# Mutating a nanobody against an XRE family transcriptional regulator

The site on this XRE family transcriptional regulator from Burkholderiales poses a mixed chemical problem. Its helices carry charged and small polar side chains, while an adjoining loop offers hydrophobic groups and exposed backbone. A binder has to cover the nonpolar surface while giving a partner to the polar groups it takes out of water.

Target sequence: MTANTTLRNRFGARVRELRKAQTGLSQEAFADKCGFVRSYMGKIETGKANPSLDSIQTIADALGVPVKTLFEEDGAEGAPSVQD

Starting nanobody: DVQLVESGGGSVQAGGSLRLSCAASGRTSSIYEMAWFRQAPGKEREFVVAIDRKDGFTSYADSVKGRFTISVDNAKDTVYLQMNSLKPEDTAVYYCAAVLGSPEFASHYDYWGLGTQVTVSS

Modelled complex:
């Protein structure tokens, strides 16, 4: 069992998934859209950062989704809420 | 407040290697992240790689992963870009950039070098 937190890893993977599906932007271009330092976005997506509530809201706005969408887990794969 | 000076550019055959350096001077203690960008003729400037100076976390553009490696020497306030397996599409002016401040409020790089030309011929 690793020291990594499950929430940070799941959130990071979800952000990466939605970034690709909703924007098609590269990680670095999406960091620019959020106004984040590029290494910070990289840390977020790999579960290496503990993003603030303000950062989470910024990410949701940049993706065009409500904040709750960033935390939705509808199964092991292919979340069914909408066609991705 | 911060000056960035690139060096190490030049011409190389495809498949070759080059190592770029970017030396920072001035108020370097305020630098959060240093990065490399590149711009080929007729194209938009594109991100290549960034490194967080404090913990060494790196972010690479997909097009250079596995071929390019960034490192930092904090004692010299210098970052290096080792470019291996170079392709003609890597031909560009390479710019060093630095951002100050916090990760949540740095949407722009505050300081830029003048760039160094890298030319890769087939």
């Amino acid at each position: 069992m690793t020291a990594n937190t499950t929430l940070r890893n799941r959130f990071g993977a979800r952000v990466r998934e939605l970034r690709k599906a909703q924007t098609g932007l590269s990680q670095e271009a999406f960091a620019d859209k959020c106004g984040f330092v590029r290494s910070y976005m990289g840390k977020i997506e790999t579960g290496k950062a503990n993003p603030s509530l303000d950062s989470i809201q910024t990410i949701a706005d940049a993706l065009g989704v409500p904040v709750k969408t960033l935390f939705e887990e509808d199964g092991a794969e292919g979340a069914p809420s909408v066609q991705d | 407040d911060v000056q960035l000076v690139e060096s190490g550019g030049g011409s190389v055959q495809a498949g070759g290697s080059l190592r770029l350096s970017c030396a920072a001077s001035g108020r370097t203690s305020s630098i959060y992240e240093m990065a490399w960008f590149r711009q080929a003729p007729g194209k938009e400037r594109e991100f290549v790689v960034a490194i967080d100076r404090k913990d060494g976390f790196t972010s690479y553009a997909d097009s250079v992963k596995g071929r390019f490696t960034i490192s930092v020497d904090n004692a010299k306030d210098t970052v290096y870009l080792q470019m291996n397996s170079l392709k003609p599409e890597d031909t560009a002016v390479y710019y060093c950039a630095a951002v100050l401040g916090s990760p949540e409020f740095a949407s722009h790089y505050d300081y830029w070098g003048l760039g160094t030309q890298v030319t890769v011929s087939s």

All structures and binding effects here are computed predictions, and none is a laboratory measurement. Residues are numbered sequentially along each chain, without an antibody numbering scheme.

In the starting model, the binder's CDR1 meets target V37 and S39, and its CDR2 gathers around target K43. CDR3 runs along the target's G35–V37 loop and reaches Y40, while binder framework residues F37 and F47 lie against target R38. Each mutant is made from and compared with the parent sequence, meaning the best design up to that point.

## F57W

F57W, in CDR2, leaves predicted binding about the same. Binder F57 lies across target S39, G42, K43 and K48, and tryptophan covers that patch while also reaching T46. There seems to be room for a larger aromatic ring, but the extra reach brings no clear benefit, so F57 stays.

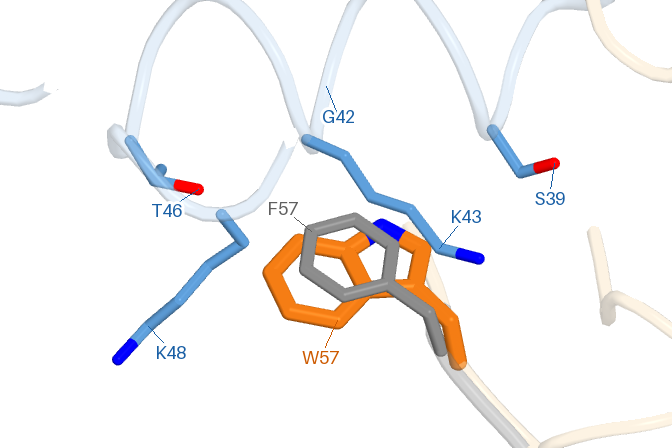
F57W with target S39, G42, K43, T46 and K48, showing the old side chain in gray, the new one in orange and the target residues in blue. Here and below, any dashes link polar atoms that lie close in one sampled model; the text follows the consensus of the predictions, so the two can differ.

## S59V/A106T

With S59V/A106T, the modelled interaction gets stronger. In CDR2, binder S59 only grazes target Q27, R38, S39 and G42, whereas valine settles against R38 and S39. In CDR3, binder A106 has a main-chain hydrogen bond to target G35, which gives way to light contact between threonine and target G35, F36 and V37.

Better packing by valine is a plausible cause, although this pair alone cannot assign the credit. Both mutations enter the parent sequence.

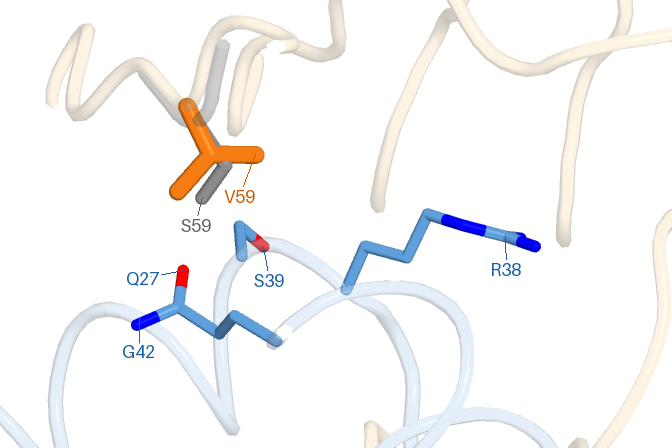
S59V beside target Q27, R38, S39 and G42.

## D52L/V99D

D52L/V99D is predicted to bind far worse. In the parent sequence, D52 of CDR2 forms a salt bridge with target K43, and V99 of CDR3 rests on target V37. The mutant cannot be placed reliably, so its contacts are unknown. Leucine removes a charge partner for the lysine, and aspartate would put a charge beside a hydrophobic side chain. Either could be costly, and neither is kept.

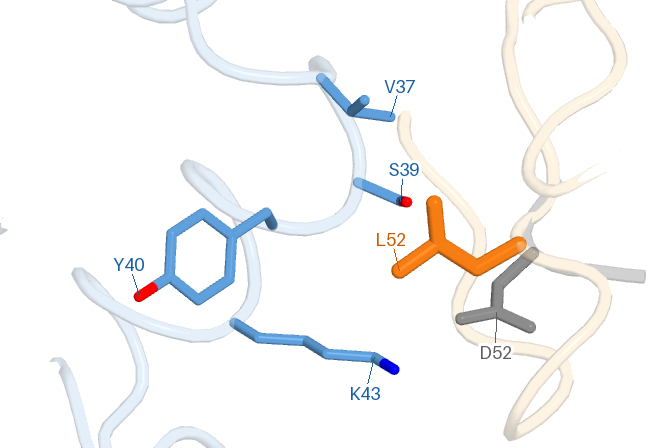
D52L, overlaid on the parent's pose, with target V37, S39, Y40 and K43.

## V59S

The reversion V59S is predicted to impair binding. It removes the valine that sits against target R38 and S39, and no dependable binding geometry emerges. Because binder T106 is still present, this comparison isolates position 59 and supports a contribution from the valine itself, which is retained.

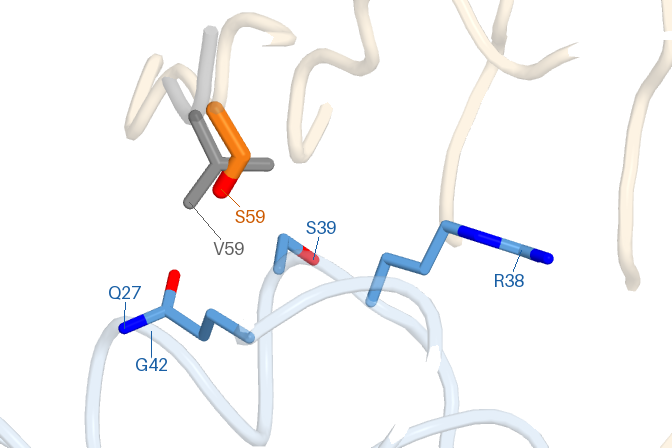
V59S with target Q27, R38, S39 and G42.

## V59F

The modelled interaction gets weaker with V59F. Valine's contact with target R38 and S39 has no trustworthy counterpart in the mutant, whose placement is uncertain. Since serine also does worse, the position probably suits a compact hydrophobic group, with serine offering too little nonpolar surface and phenylalanine too much bulk. V59 stays.

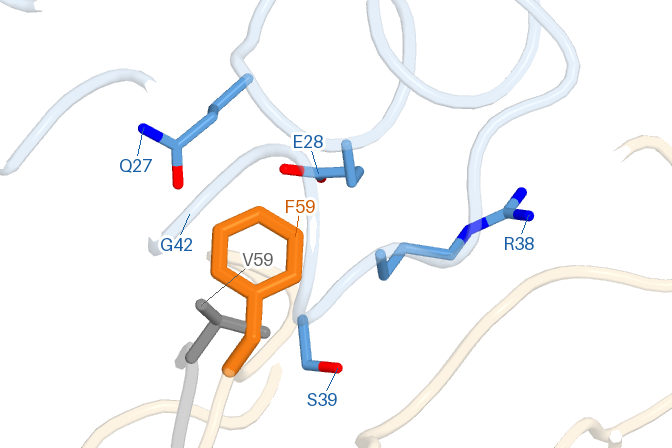
V59F near target Q27, E28, R38, S39 and G42.

## F57S

F57S is predicted to bind worse and is dropped. The parent's ring covers target S39, G42, K43 and K48, while the serine mutant has no well-defined position on the target. Glycine leaves a helix surface open, and lysines have long hydrocarbon stems, so this patch plausibly needs a broader cover than serine can supply.

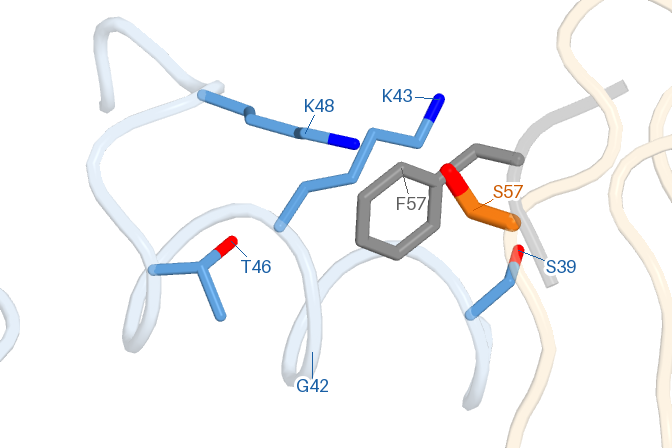
F57S alongside target S39, G42, K43, T46 and K48.

## P103A

P103A, in CDR3, makes no appreciable difference to predicted binding. Alanine preserves both the main-chain hydrogen bond to target V37 and the contact with target Y40. The proline ring and its rigidity therefore appear dispensable here. With nothing gained, the parent sequence is unchanged.

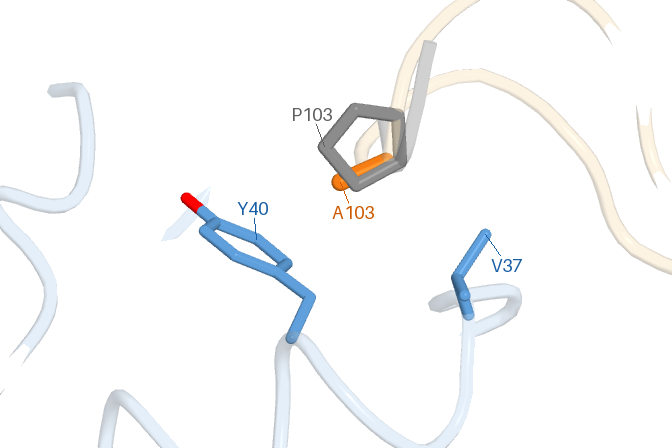
P103A with target V37 and Y40.

## E33R

E33R is predicted to impair binding severely. Binder E33, in CDR1, hydrogen-bonds to both the side chain and the backbone of target S39, and the arginine mutant yields no credible complex. Arginine replaces a hydrogen-bond acceptor with a longer donor and brings positive charge toward a helix already bearing R38 and K43. Both changes probably count against it, and E33 is kept.

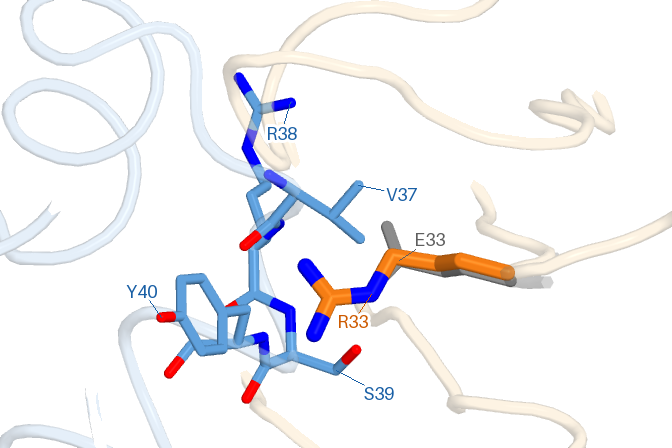
E33R, superimposed on the parent's pose, with target V37, R38, S39 and Y40.

## D55N/Y109H

For D55N/Y109H, the modelled interaction gets much weaker. Binder D55 in CDR2 has a salt bridge to target K43, while Y109 in CDR3 only brushes target R38. The mutant's arrangement is too uncertain to read contacts from. Asparagine keeps roughly the shape of aspartate without its charge, making the salt bridge a natural suspect, but the histidine may also matter. Both mutations are discarded.

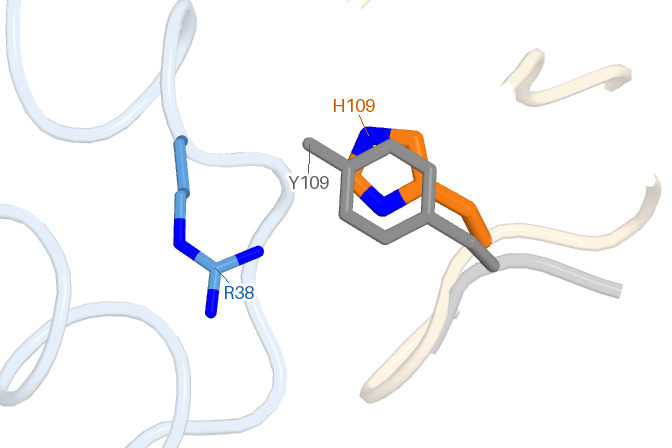
Y109H next to target R38.

## S107L

S107L, in CDR3, is predicted to bind worse. Serine and leucine both sit against target G35, so the contacts do not explain the loss. A small polar residue may simply suit this spot better than a bulky hydrophobic one. The parent sequence keeps S107.

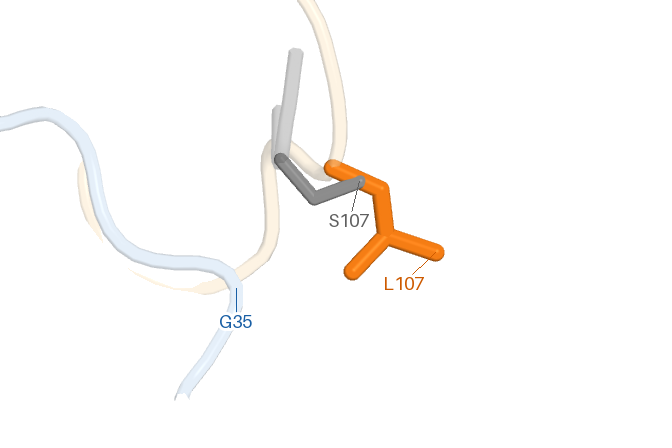
S107L beside target G35.

## P103S

P103S is predicted to improve binding. Serine itself makes only slight contact with target V37, giving up proline's main-chain hydrogen bond to that residue and its packing on target Y40.

The neighbouring contacts rearrange. Binder E104 takes over the main-chain bond to target V37, binder F105 meets target F36, and binder T106 leans on target V37. In exchange, binder V99 leaves target V37, and E104 loses its hydrogen bonds to target S52 and S55. The gain probably comes from this new seating of CDR3. Alanine brought no such gain, so removing proline seems insufficient by itself. S103 joins the parent sequence.

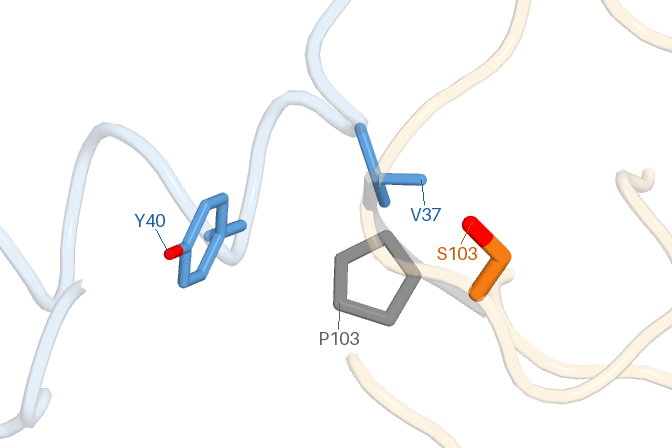
P103S with target V37 and Y40.

## F57H

With F57H, the modelled interaction becomes far weaker. Phenylalanine now covers target G42, K43 and K48. Histidine retains G42 and K43 and adds a hydrogen bond to the K43 backbone, but loses K48.

Taken with the tolerated tryptophan and the unfavorable serine, this suggests that a broad, largely nonpolar ring matters more here than an added polar contact. F57 remains.

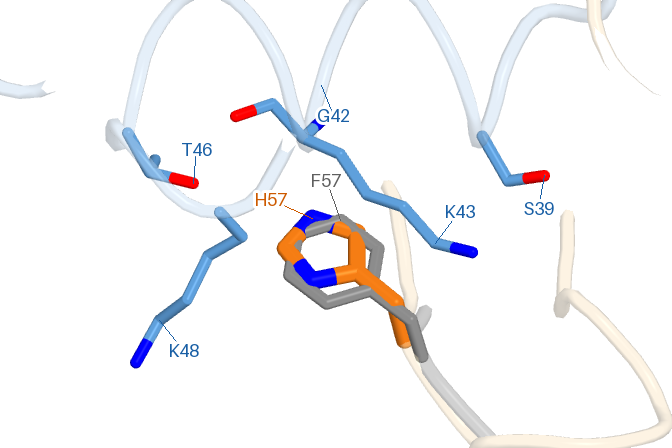
F57H among target S39, G42, K43, T46 and K48.

## A50G

A50G, in CDR2, is predicted to impair binding. Neither residue contacts the target consistently, and binder F105 actually gains contact with target D54 and S55, so the interface offers no direct explanation. The alanine methyl group may support the binder's own structure, which glycine could loosen. A50 is retained.

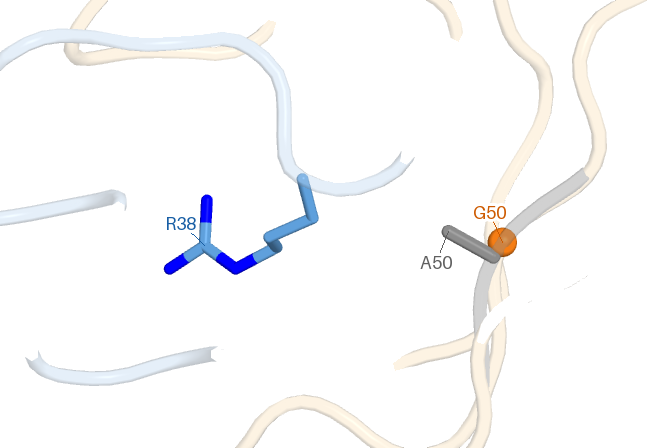
A50G shown with target R38.

## A50W/T106Q

The A50W/T106Q mutant is predicted to bind much worse and is set aside. In the parent sequence, A50 has no persistent target contact, while T106 now makes a main-chain hydrogen bond to target G35 and rests against V37. The mutant has no reliable docking position. Tryptophan could crowd its neighbours and glutamine could disturb CDR3, but their effects cannot be separated.

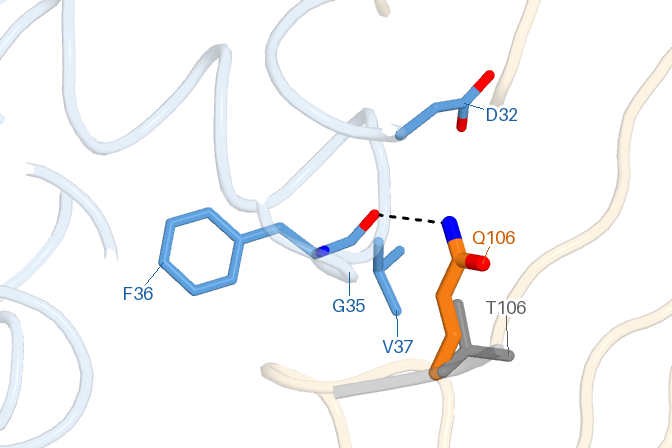
T106Q with target D32, G35, F36 and V37.

## T106Y

T106Y weakens the modelled interaction. Threonine's backbone bond to target G35 and its packing on V37 are replaced by glancing contact with target G35, F36 and V37. A large ring may keep the two backbones from approaching closely, which would let a side-chain mutation break a main-chain bond. T106 stays.

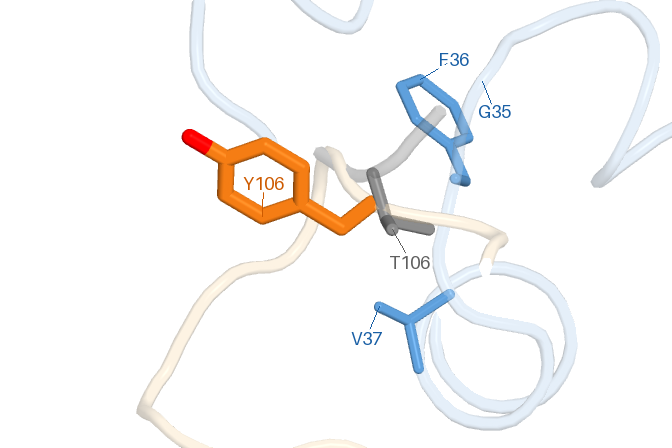
T106Y beside target G35, F36 and V37.

## V99Y

V99Y is predicted to bind far better. Binder V99 has lacked steady target contact since P103S, and tyrosine restores packing against target V37. Binder F105 also gains contact with target S55, while binder T106 stops packing on target V37. The longer aromatic side chain probably spans a gap that valine no longer can. Y99 is carried into the parent sequence.

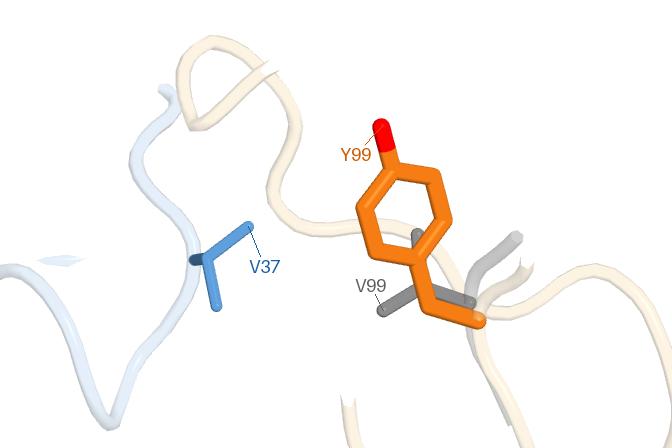
V99Y with target V37.

## V59S with Y99 and S103 present

V59S is again predicted to impair binding. This time the serine can be located, and it only skims target Q27, R38, S39 and G42, where valine fits against R38 and S39. Farther away, binder F105 loses target S55, and binder T106 trades a main-chain hydrogen bond to target V37 for packing against it. The preference for valine thus holds with either version of CDR3, and V59 is kept.

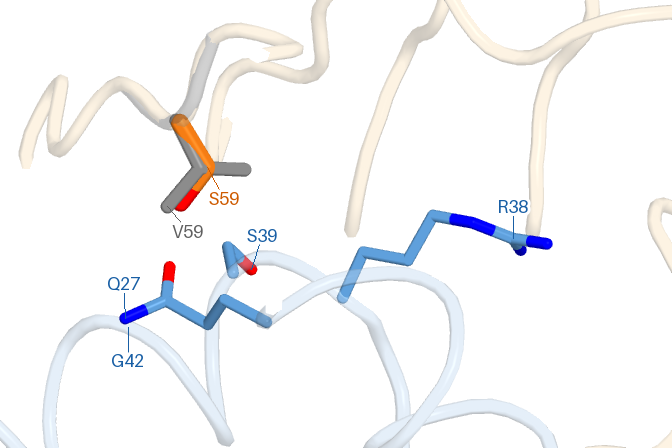
V59S near target Q27, R38, S39 and G42.

## S59V/V99Y/P103S/A106T

The best design overall carries S59V/V99Y/P103S/A106T. It is predicted to bind far better than the starting nanobody, and its interface is modelled with confidence.

Final sequence: DVQLVESGGGSVQAGGSLRLSCAASGRTSSIYEMAWFRQAPGKEREFVVAIDRKDGFTVYADSVKGRFTISVDNAKDTVYLQMNSLKPEDTAVYYCAAYLGSSEFTSHYDYWGLGTQVTVSS

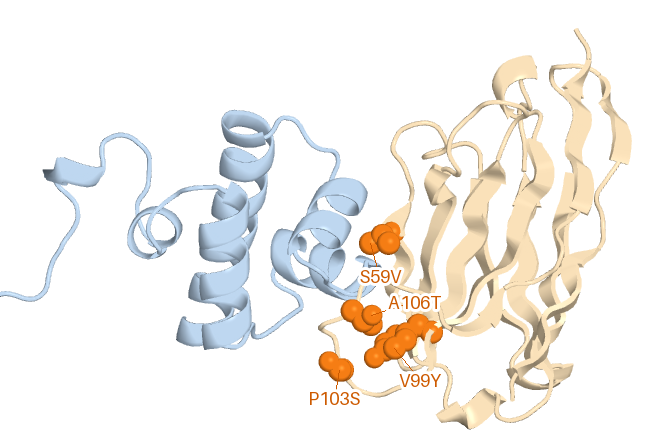
The whole final complex, with the target in pale blue, the binder in pale orange and the side chains that differ from the start as orange spheres.

## What this target wants from a binder

The predictions favor acidic side chains facing the target's R38–K43 stretch, with binder E33 hydrogen-bonding to S39 and binder D52 and D55 pairing with K43. Around them, they favor a broad hydrophobic aromatic at binder position 57, a compact valine at 59 and alanine at 50. Target R38 is surrounded by binder F37, F47 and V59, with hydrogen bonds from Y109 and the S107 backbone.

Along the target loop, the favored CDR3 has serine at 103 and tyrosine at 99, which joins binder Y32 against target V37. Binder E104 and T106 pair with the loop's backbone, F105 lies against target F36 and S55, and a small polar S107 hydrogen-bonds to target D32.

The models argue against arginine at binder position 33, small or polar replacements at 57, serine or phenylalanine at 59, glycine at 50, and bulky residues at 106 or 107. Removing the acids at 52 or 55, or adding one at 99, also looks risky, although that evidence comes only from double mutants.